# Reading an antibody interface on a DinB family protein

The target is a DinB family protein from Reinekea, possibly just one domain of it. The site is mostly helical, joining an early stretch of the chain to a later one, and mixes acidic side chains with patches suited to packing.

Target sequence: MKTLCYANNDVLDQLALLIELTRPVYRETAEGAQASIGQHVRHILDHYRAVKTGIEENCIDYNRRHRNSPVEHCPESALETINELKHWLSTGAFTNNDIAVISEICLNTTQSERLHSNLSRELLYLINHSIHHMAYSSVLAKQLNINLPAHIGLAPGTRTHLRHQSEELTHA

Starting antibody Fv: VH: EVHLLESGGNLVQPGGSLRLSCAASGFTFSFYYMSWVRQAPGKGLEWVSGVLSNGRIKDYADAVKGRFTITRDNSKNTLYLQMNSLRAEDTAIYYCAKDHLRYTGYYLGSWGQGTLVTVSS VL: DIQMTQSPSSLSASVGDRVTITCQASQDVSRYLAWYQQKPGKAPELRIYDSTKLHTGVPSRFSGSGSGTDFTFTISSLQPEDIATYYCQQGLWGPRTFGPGTKVDIK

Structure prediction before any mutation:
Amino acid sequence: MKTLCYANNDVLDQLALLIELTRPVYRETAEGAQASIGQHVRHILDHYRAVKTGIEENCIDYNRRHRNSPVEHCPESALETINELKHWLSTGAFTNNDIAVISEICLNTTQSERLHSNLSRELLYLINHSIHHMAYSSVLAKQLNINLPAHIGLAPGTRTHLRHQSEELTHA
Amino acid sequence: EVHLLESGGNLVQPGGSLRLSCAASGFTFSFYYMSWVRQAPGKGLEWVSGVLSNGRIKDYADAVKGRFTITRDNSKNTLYLQMNSLRAEDTAIYYCAKDHLRYTGYYLGSWGQGTLVTVSS
Amino acid sequence: DIQMTQSPSSLSASVGDRVTITCQASQDVSRYLAWYQQKPGKAPELRIYDSTKLHTGVPSRFSGSGSGTDFTFTISSLQPEDIATYYCQQGLWGPRTFGPGTKVDIK
């Protein structure tokens, strides 16, 4: 459980760096893209909020919208939310309880499913979901003439592979 | 240049109250977690309290919970510590500290010179 | 609360010596560890953060290593201006907590 907490803390630190480096283009939509960097950031933070709220309700609803949140348009609001989430993770008061999950499952119709899960599995999902959106945001940033550090948006396994590959080249 | 200036340290009797202030300049105050750290004469460092950048989330060491209140005024770039029900063991130099990285809350990057609080009959 | 310990509590060394201080956390703190230097009569100053990263302006003779529960602070060649007390501090969990300090003197 503690490992998943500081892994999510690292993801949120990486997201904060992404937001800082993309401030000039945060609201812009690159040609051919469906969403701005700000919209991807809001998607990530909505999922974190859904888990945080879901612990109290014993049900995580990933369809829930956070109305009136300026996260999508305001980098400062997003960074403040990240700080609050990291503080939440730092409390260390997590029990791996069984928890229900509600999520949309159909591509062509609005249909949700209620699933059985546990908190550890959902903390792992937050890591992978956030990395996915950060990888896409890195591509968008490049299209908008912002180069992000190469490690942003890479999965843990991919980063391990690249480290080992670099070590092999150094010894060659 | 970051500058933190503590004030309000004084001699007080046990059971008394003091309010410490920390005037901040040289950085965007509203971006940073702020802390109070104390050091009793001849002793080590003890973190006392901290507050997130927006003022909504406050943290306290167990030794001061219920007696001390941390607040911040981002419009005045000022951090406060209200100390009530003071005890002899609260005697210390009290430092104001600014977090090292904005929005992170981990480390104490800049420190003031401290203000001395003495609790004695 | 996370308990932090340091070893040794004090040491004396000659100018040019390698000095090593250890810090142990009661729980896994990942890389979220800092080292502070406090010279006599002065406020503490951040030297190392994230276990290994030198704060701006810190001489390269200072270094840090470790992760999890066991951490090391090293001065590769002790200088007269390094006379101080050194504290570790964890920043990951709940209330920030400091080690008890290690006093470093010159022989």
């Amino acid at each position: 459980m503690k490992t998943l907490c500081y892994a999510n803390n690292d993801v949120l630190d990486q997201l904060a760096l992404l937001i800082e480096l993309t401030r000039p283009v945060y609201r812009e939509t690159a040609e051919g893209a469906q969403a701005s960097i700000g919209q991807h950031v809001r998607h990530i933070l909505d999922h974190y909020r859904a888990v945080k709220t879901g612990i109290e309700e014993n049900c995580i609803d990933y369809n829930r919208r956070h109305r009136n949140s300026p996260v999508e348009h305001c980098p400062e609001s997003a960074l403040e939310t990240i700080n609050e989430l990291k503080h939440w993770l730092s409390t260390g008061a997590f029990t791996n309880n069984d928890i229900a999950v509600i999520s949309e499952i159909c591509l062509n119709t609005t249909q949700s499913e209620r699933l059985h899960s546990n908190l550890s599995r959902e903390l792992l999902y937050l890591i992978n979901h956030s990395i996915h959106h950060m990888a896409y945001s890195s591509v968008l940033a490049k299209q908008l003439n912002i180069n992000l550090p190469a490690h942003i948006g890479l999965a843990p396994g991919t980063r391990t592979h690249l480290r080992h590959q670099s070590e092999e080249l150094t010894h060659a | 240049e970051v500058h933190l200036l503590e004030s309000g340290g004084n001699l007080v009797q046990p059971g008394g109250s003091l309010r410490l202030s920390c005037a901040a300049s040289g950085f965007t105050f509203s971006f940073y977690y702020m802390s109070w750290v104390r050091q009793a004469p001849g002793k080590g460092l003890e973190w006392v309290s901290g507050v997130l950048s927006n003022g909504r989330i406050k943290d306290y060491a167990d030794a001061v919970k219920g007696r001390f209140t941390i607040t911040r005024d981002n419009s005045k770039n000022t951090l406060y510590l209200q100390m009530n029900s003071l005890r002899a063991e609260d005697t210390a130099i009290y430092y104001c500290a600014k977090d090292h990285l904005r929005y992170t809350g981990y480390y104490l990057g800049s420190w003031g010179q401290g203000t001395l609080v003495t609790v004695s009959s | 609360d996370i308990q932090m310990t340091q070893s040794p509590s004090s040491l004396s060394a000659s100018v040019g010596d390698r000095v090593t201080i250890t810090c142990q956390a009661s729980q896994d703190v990942s890389r979220y560890l800092a080292w502070y230097q406090q010279k006599p009569g002065k406020a503490p100053e951040l030297r190392i953060y994230d276990s290994t990263k030198l704060h701006t302006g810190v001489p390269s003779r200072f270094s840090g290593s470790g992760s999890g529960t066991d951490f090391t602070f090293t001065i590769s060649s002790l200088q007269p201006e390094d006379i101080a007390t050194y504290y570790c501090q964890q920043g990951l969990w709940g209330p920030r907590t400091f080690g008890p300090g290690t006093k470093v003197d010159i022989k």

All structures and binding effects described here come from prediction, not experiment. Antibody residues carry H: (heavy) or L: (light) and are numbered sequentially along each chain; unprefixed residues are the target's. Each mutant is built on and compared with the working design, the best so far.

## CDR-L1 and the heavy-chain loops

H:R56S + H:T104S + L:R31Y + L:Y32G is a far poorer predicted binder. It cannot be placed reliably, so only the old contacts offer clues. H:R56 in CDR-H2 formed a salt bridge with E84, and L:Y32 in CDR-L1 hydrogen-bonded to N9 and D10. Losing these probably matters more than changing the other two residues, which only grazed the target.

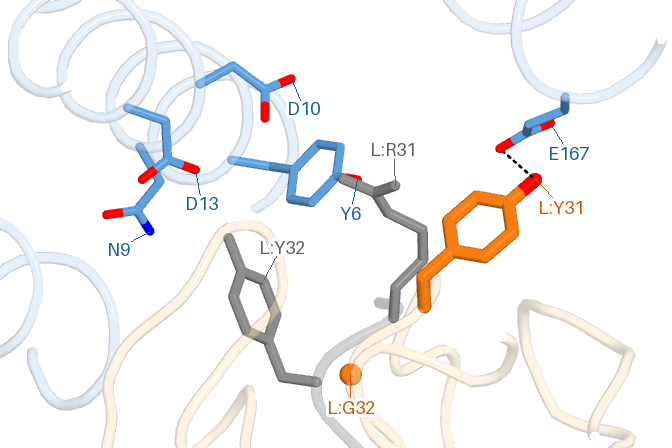
L:R31Y and L:Y32G near Y6, N9, D10 and D13, with old side chains gray, new ones orange and target residues blue. Each close-up shows one of several predicted models, with close polar atoms joined by dashes; a bond that most other predictions lack is treated as absent in the text.

H:F31Y + L:Q27D comes out far ahead in the prediction and becomes the working design. In CDR-H1, tyrosine lies against E76 as phenylalanine did, but offers a hydroxyl suited to an acidic neighbour. In CDR-L1, aspartate turns a hydrogen bond with K2 into a salt bridge. H:N54 loses contact with E80, and neither replacement can be credited alone.

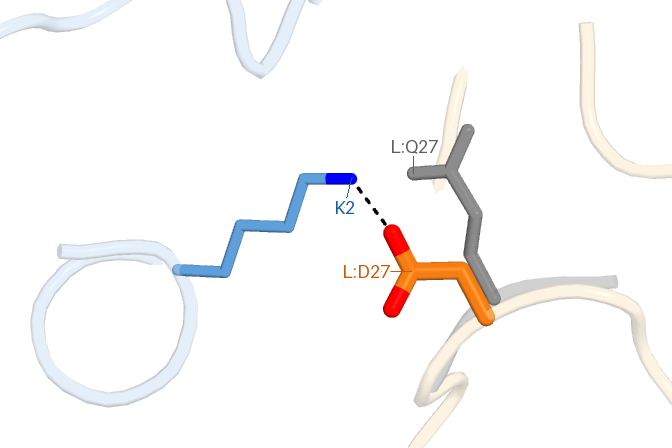
L:Q27D beside K2.

H:S53T + H:N54S + L:D27G + L:G94N is predicted to bind much worse, and its placement is uncertain. Glycine cannot keep the K2 bridge, and serine may be too short to copy the H:N54 hydrogen bond to E84. The CDR-L3 backbone bond from L:G94 to S90 might also be disturbed.

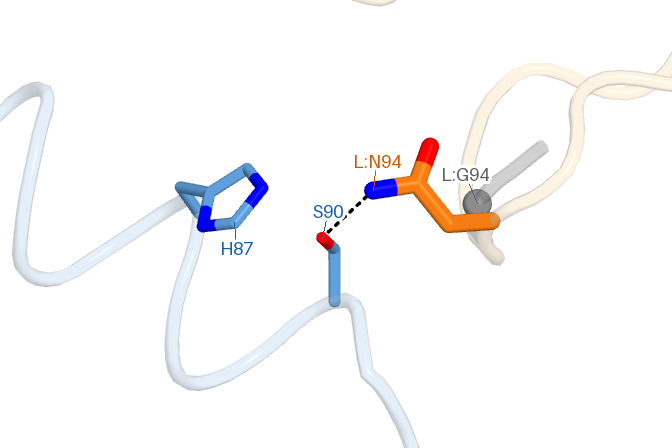
L:G94N near H87 and S90.

The predicted effect of H:Y31V + H:L52Y + H:I57D + H:Y103S is strongly negative. No dependable complex emerges. Two tyrosines that contacted E76 shrink, and a bulky ring replaces H:L52 against N83, E84 and H87. Aspartate at H:57 would also sit by E84, suggesting repulsion.

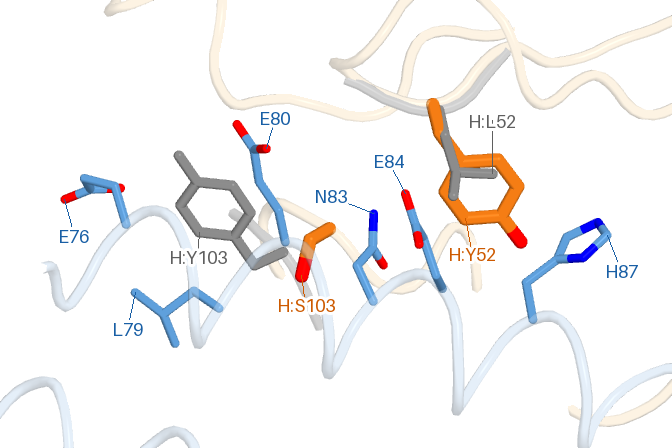
H:L52Y and H:Y103S overlaid on the earlier design's pose, near E76, L79, N83, E84 and H87.

H:S53R + H:R56G + L:D28Y + L:Y32F falls far behind in the prediction. Its binding geometry is unresolved, but glycine removes the charge facing E84, and phenylalanine lacks the hydroxyl available to N9 and D10. The contact of L:D28 with Y6 could change too.

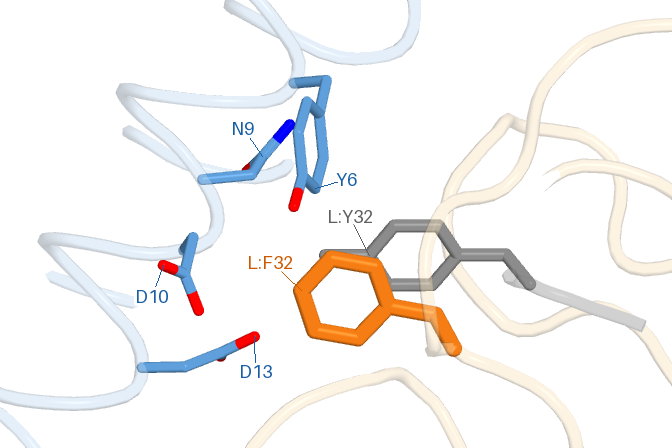
L:Y32F near Y6, N9, D10 and D13.

## Around D10 and K86

L:R31S + L:Y32R is predicted to be damaging. In the working design, L:R31 bridges to D10 and D13. The new arginine takes over both bridges, while serine makes no lasting contact and the tyrosine's hydrogen bonds disappear. One residue now works where two did, which may explain the decline.

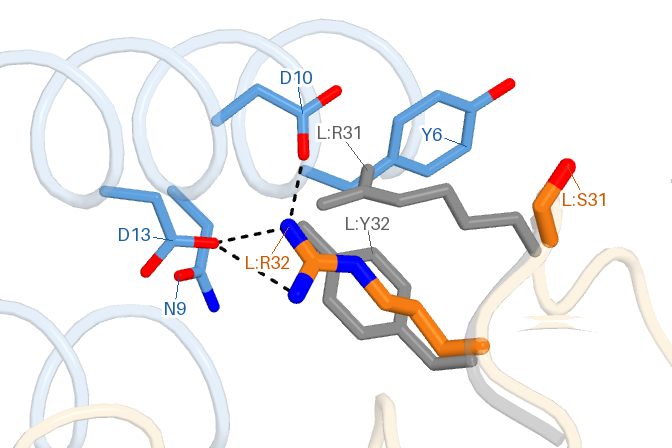
L:R31S and L:Y32R near N9, D10 and D13.

H:T104Y + L:D28Y is a poorer predicted binder. In CDR-H3, threonine offered only a backbone bond to K86; tyrosine keeps it and adds packing on N83, K86, H87 and S90. L:Y28 preserves the Y6 contacts. Nearby, H:Y106 loses a hydrogen bond to K86 and H:Y103 gains one to E20. The contacts do not explain the result: a fuller interface need not be a better one.

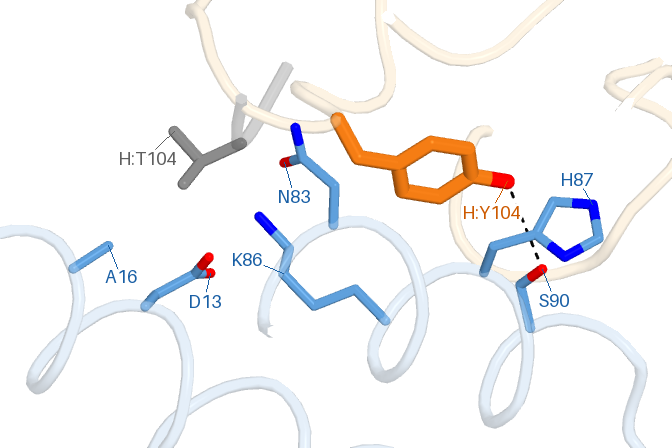
H:T104Y near N83, K86, H87 and S90.

H:N54S + H:R102I + H:Y103F + H:T104D is predicted to bind far worse. The model finds no convincing arrangement. Isoleucine cannot reproduce the H:R102 salt bridge to E20, and phenylalanine drops the hydroxyl of H:Y103, which hydrogen-bonded to E76. Shifting CDR-H3 toward negative charge plausibly suits this acidic patch badly.

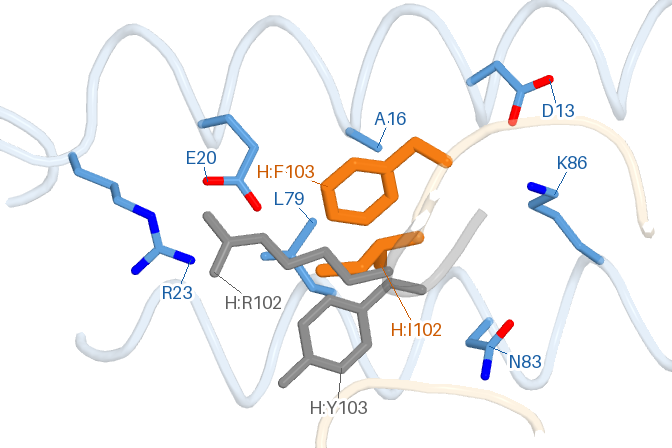
H:R102I and H:Y103F overlaid on the earlier design's pose, near E20, R23, L79 and K86.

For H:D59N + L:Y32T, the predicted effect is sharply negative, with no trustworthy placement. H:D59 in CDR-H2 hydrogen-bonded to H87, and asparagine keeps its shape but not its charge. Threonine probably cannot reach N9 and D10 as tyrosine did. Either change could be responsible.

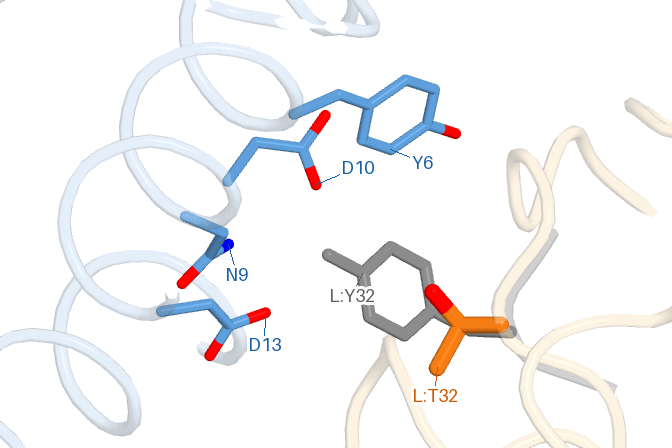
L:Y32T near N9, D10 and D13.

## CDR-L3 and the surrounding loops

H:L52F + H:I57L + L:Y32S + L:W93Y comes out far behind in the prediction, and where it would sit is unclear. L:Y32 is shortened again, and the packing around E84 and H87 is reshaped. L:W93 spanned K2, C5, S90 and G92, a surface that a smaller ring may cover less well.

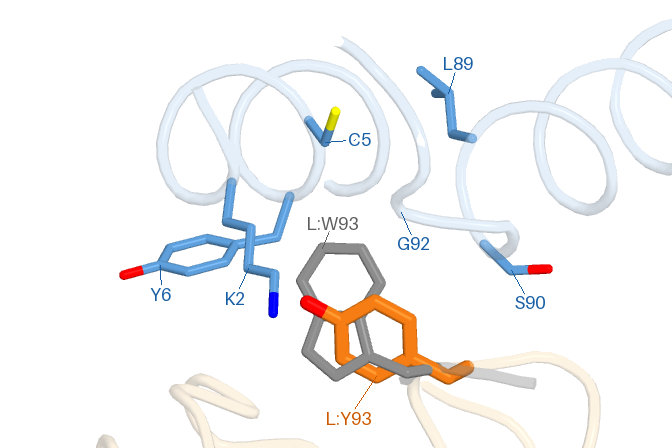
L:W93Y overlaid on the earlier design's pose, near K2, C5, S90 and G92.

H:S53G + H:L101D + L:L92F + L:G94I is a better predicted binder and becomes the working design. L:L92 rested only against Y6, whereas phenylalanine reaches C5, Y6, N9, L89 and S90. L:I94 keeps the backbone bond to S90 and adds packing on H87. Neither new heavy-chain residue holds a steady contact, though H:Y103 moves its hydrogen bond from E76 to E20. Fuller hydrophobic packing by CDR-L3 is a plausible cause, but it is not isolated.

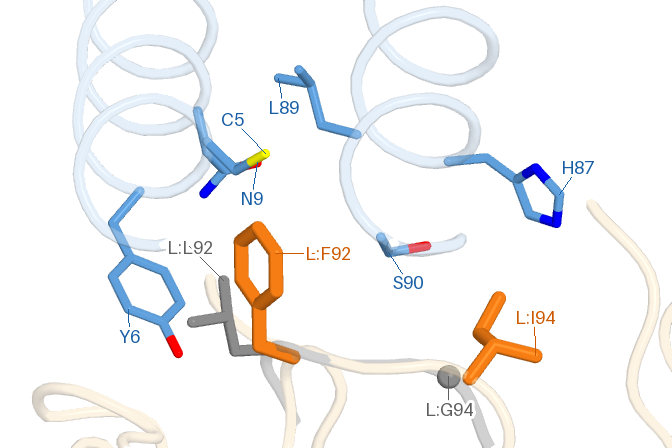
L:L92F and L:G94I near C5, Y6, N9, H87, L89 and S90.

H:I57Y + H:R102H + L:D27Y + L:D28G is predicted to bind worse. H:R102 had been bridging to both E20 and E76; histidine, shorter and mostly neutral, just brushes the surface. L:Y27 gives up the K2 bridge, while H:Y57 and L:G28 retain their predecessors' contacts. The lost charge pairs are the likeliest explanation.

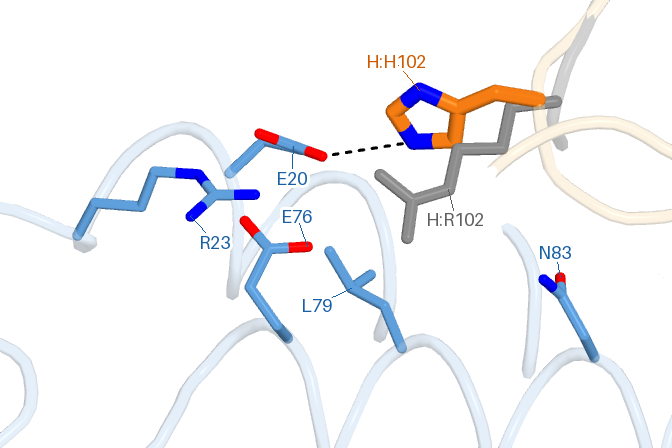
H:R102H near E20, R23, E76 and L79.

## The contacts at E84 and K2

H:R56K + H:Y107N is predicted to be tolerated, with no clear gain, so it is not kept. Lysine stays positive but only skims E84, suggesting that the full salt bridge is dispensable. H:107 has no stable contact before or after.

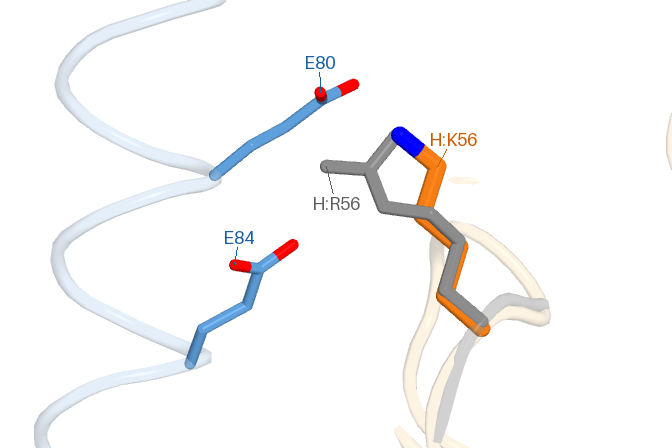
H:R56K near E80 and E84.

L:D27Q + L:R96L leaves predicted binding about level and is also set aside. Glutamine trades the K2 bridge for a hydrogen bond, and L:96 makes no regular contact either way. A neutral polar partner thus seems adequate here, which cautions against crediting L:Q27D for the earlier large gain.

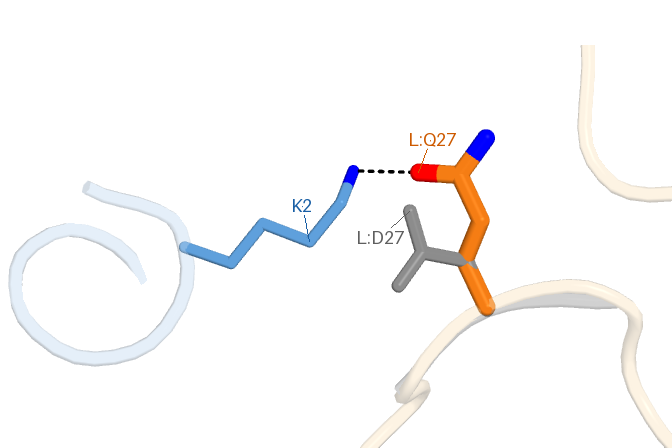
L:D27Q beside K2.

With H:R56K + L:S51A, the predicted effect is neutral and the working design stands. Lysine again loosens the E84 contact, and L:51 in CDR-L2 engages the target in neither form. L:I94 loses its H87 packing without evident cost.

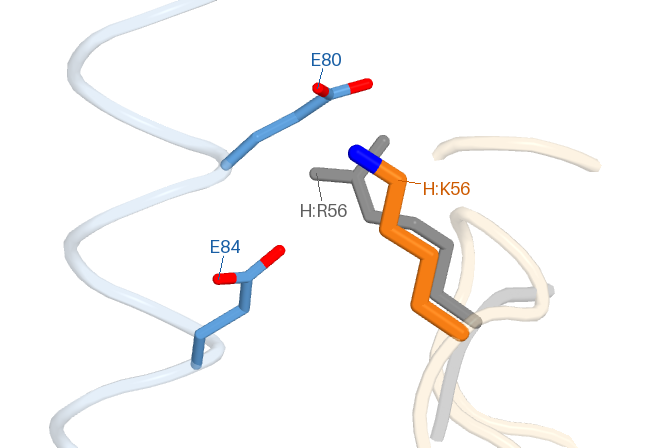
H:R56K beside E80 and E84.

## What this target wants

The best design carries H:F31Y + H:S53G + H:L101D + L:Q27D + L:L92F + L:G94I. It is a far better predicted binder than the start, with a confidently modelled interface.

Final antibody Fv: VH: EVHLLESGGNLVQPGGSLRLSCAASGFTFSYYYMSWVRQAPGKGLEWVSGVLGNGRIKDYADAVKGRFTITRDNSKNTLYLQMNSLRAEDTAIYYCAKDHDRYTGYYLGSWGQGTLVTVSS VL: DIQMTQSPSSLSASVGDRVTITCQASDDVSRYLAWYQQKPGKAPELRIYDSTKLHTGVPSRFSGSGSGTDFTFTISSLQPEDIATYYCQQGFWIPRTFGPGTKVDIK

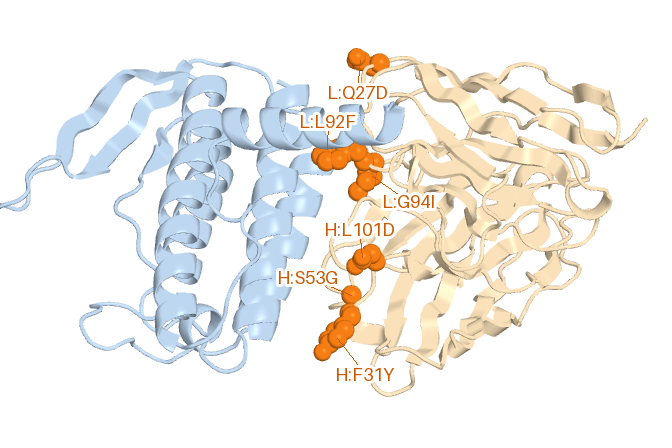
The final complex, with the target pale blue, the binder pale orange and side chains that differ from the start as orange spheres.

The predictions favor large aromatics at L:92 and L:93 over C5, Y6 and S90, with isoleucine at L:94 preserving the backbone bond to S90. They favor tyrosine at L:32 for N9 and D10, at H:31 for E76, and at H:103 for A16, E20 and L79. Arginines at L:31 and H:102 meet acidic patches, while H:L52, H:I57 and H:D59 cover the stretch from N83 to H87. There is some latitude at H:56 (arginine or lysine) and L:27 (aspartate or glutamine).

The predictions disfavor replacing L:Y32, since every such mutant falls behind, as well as removing positive charge at H:56 or H:102 and adding bulk merely to gain contacts. Every mutant combines replacements, so each preference for a single position remains an inference.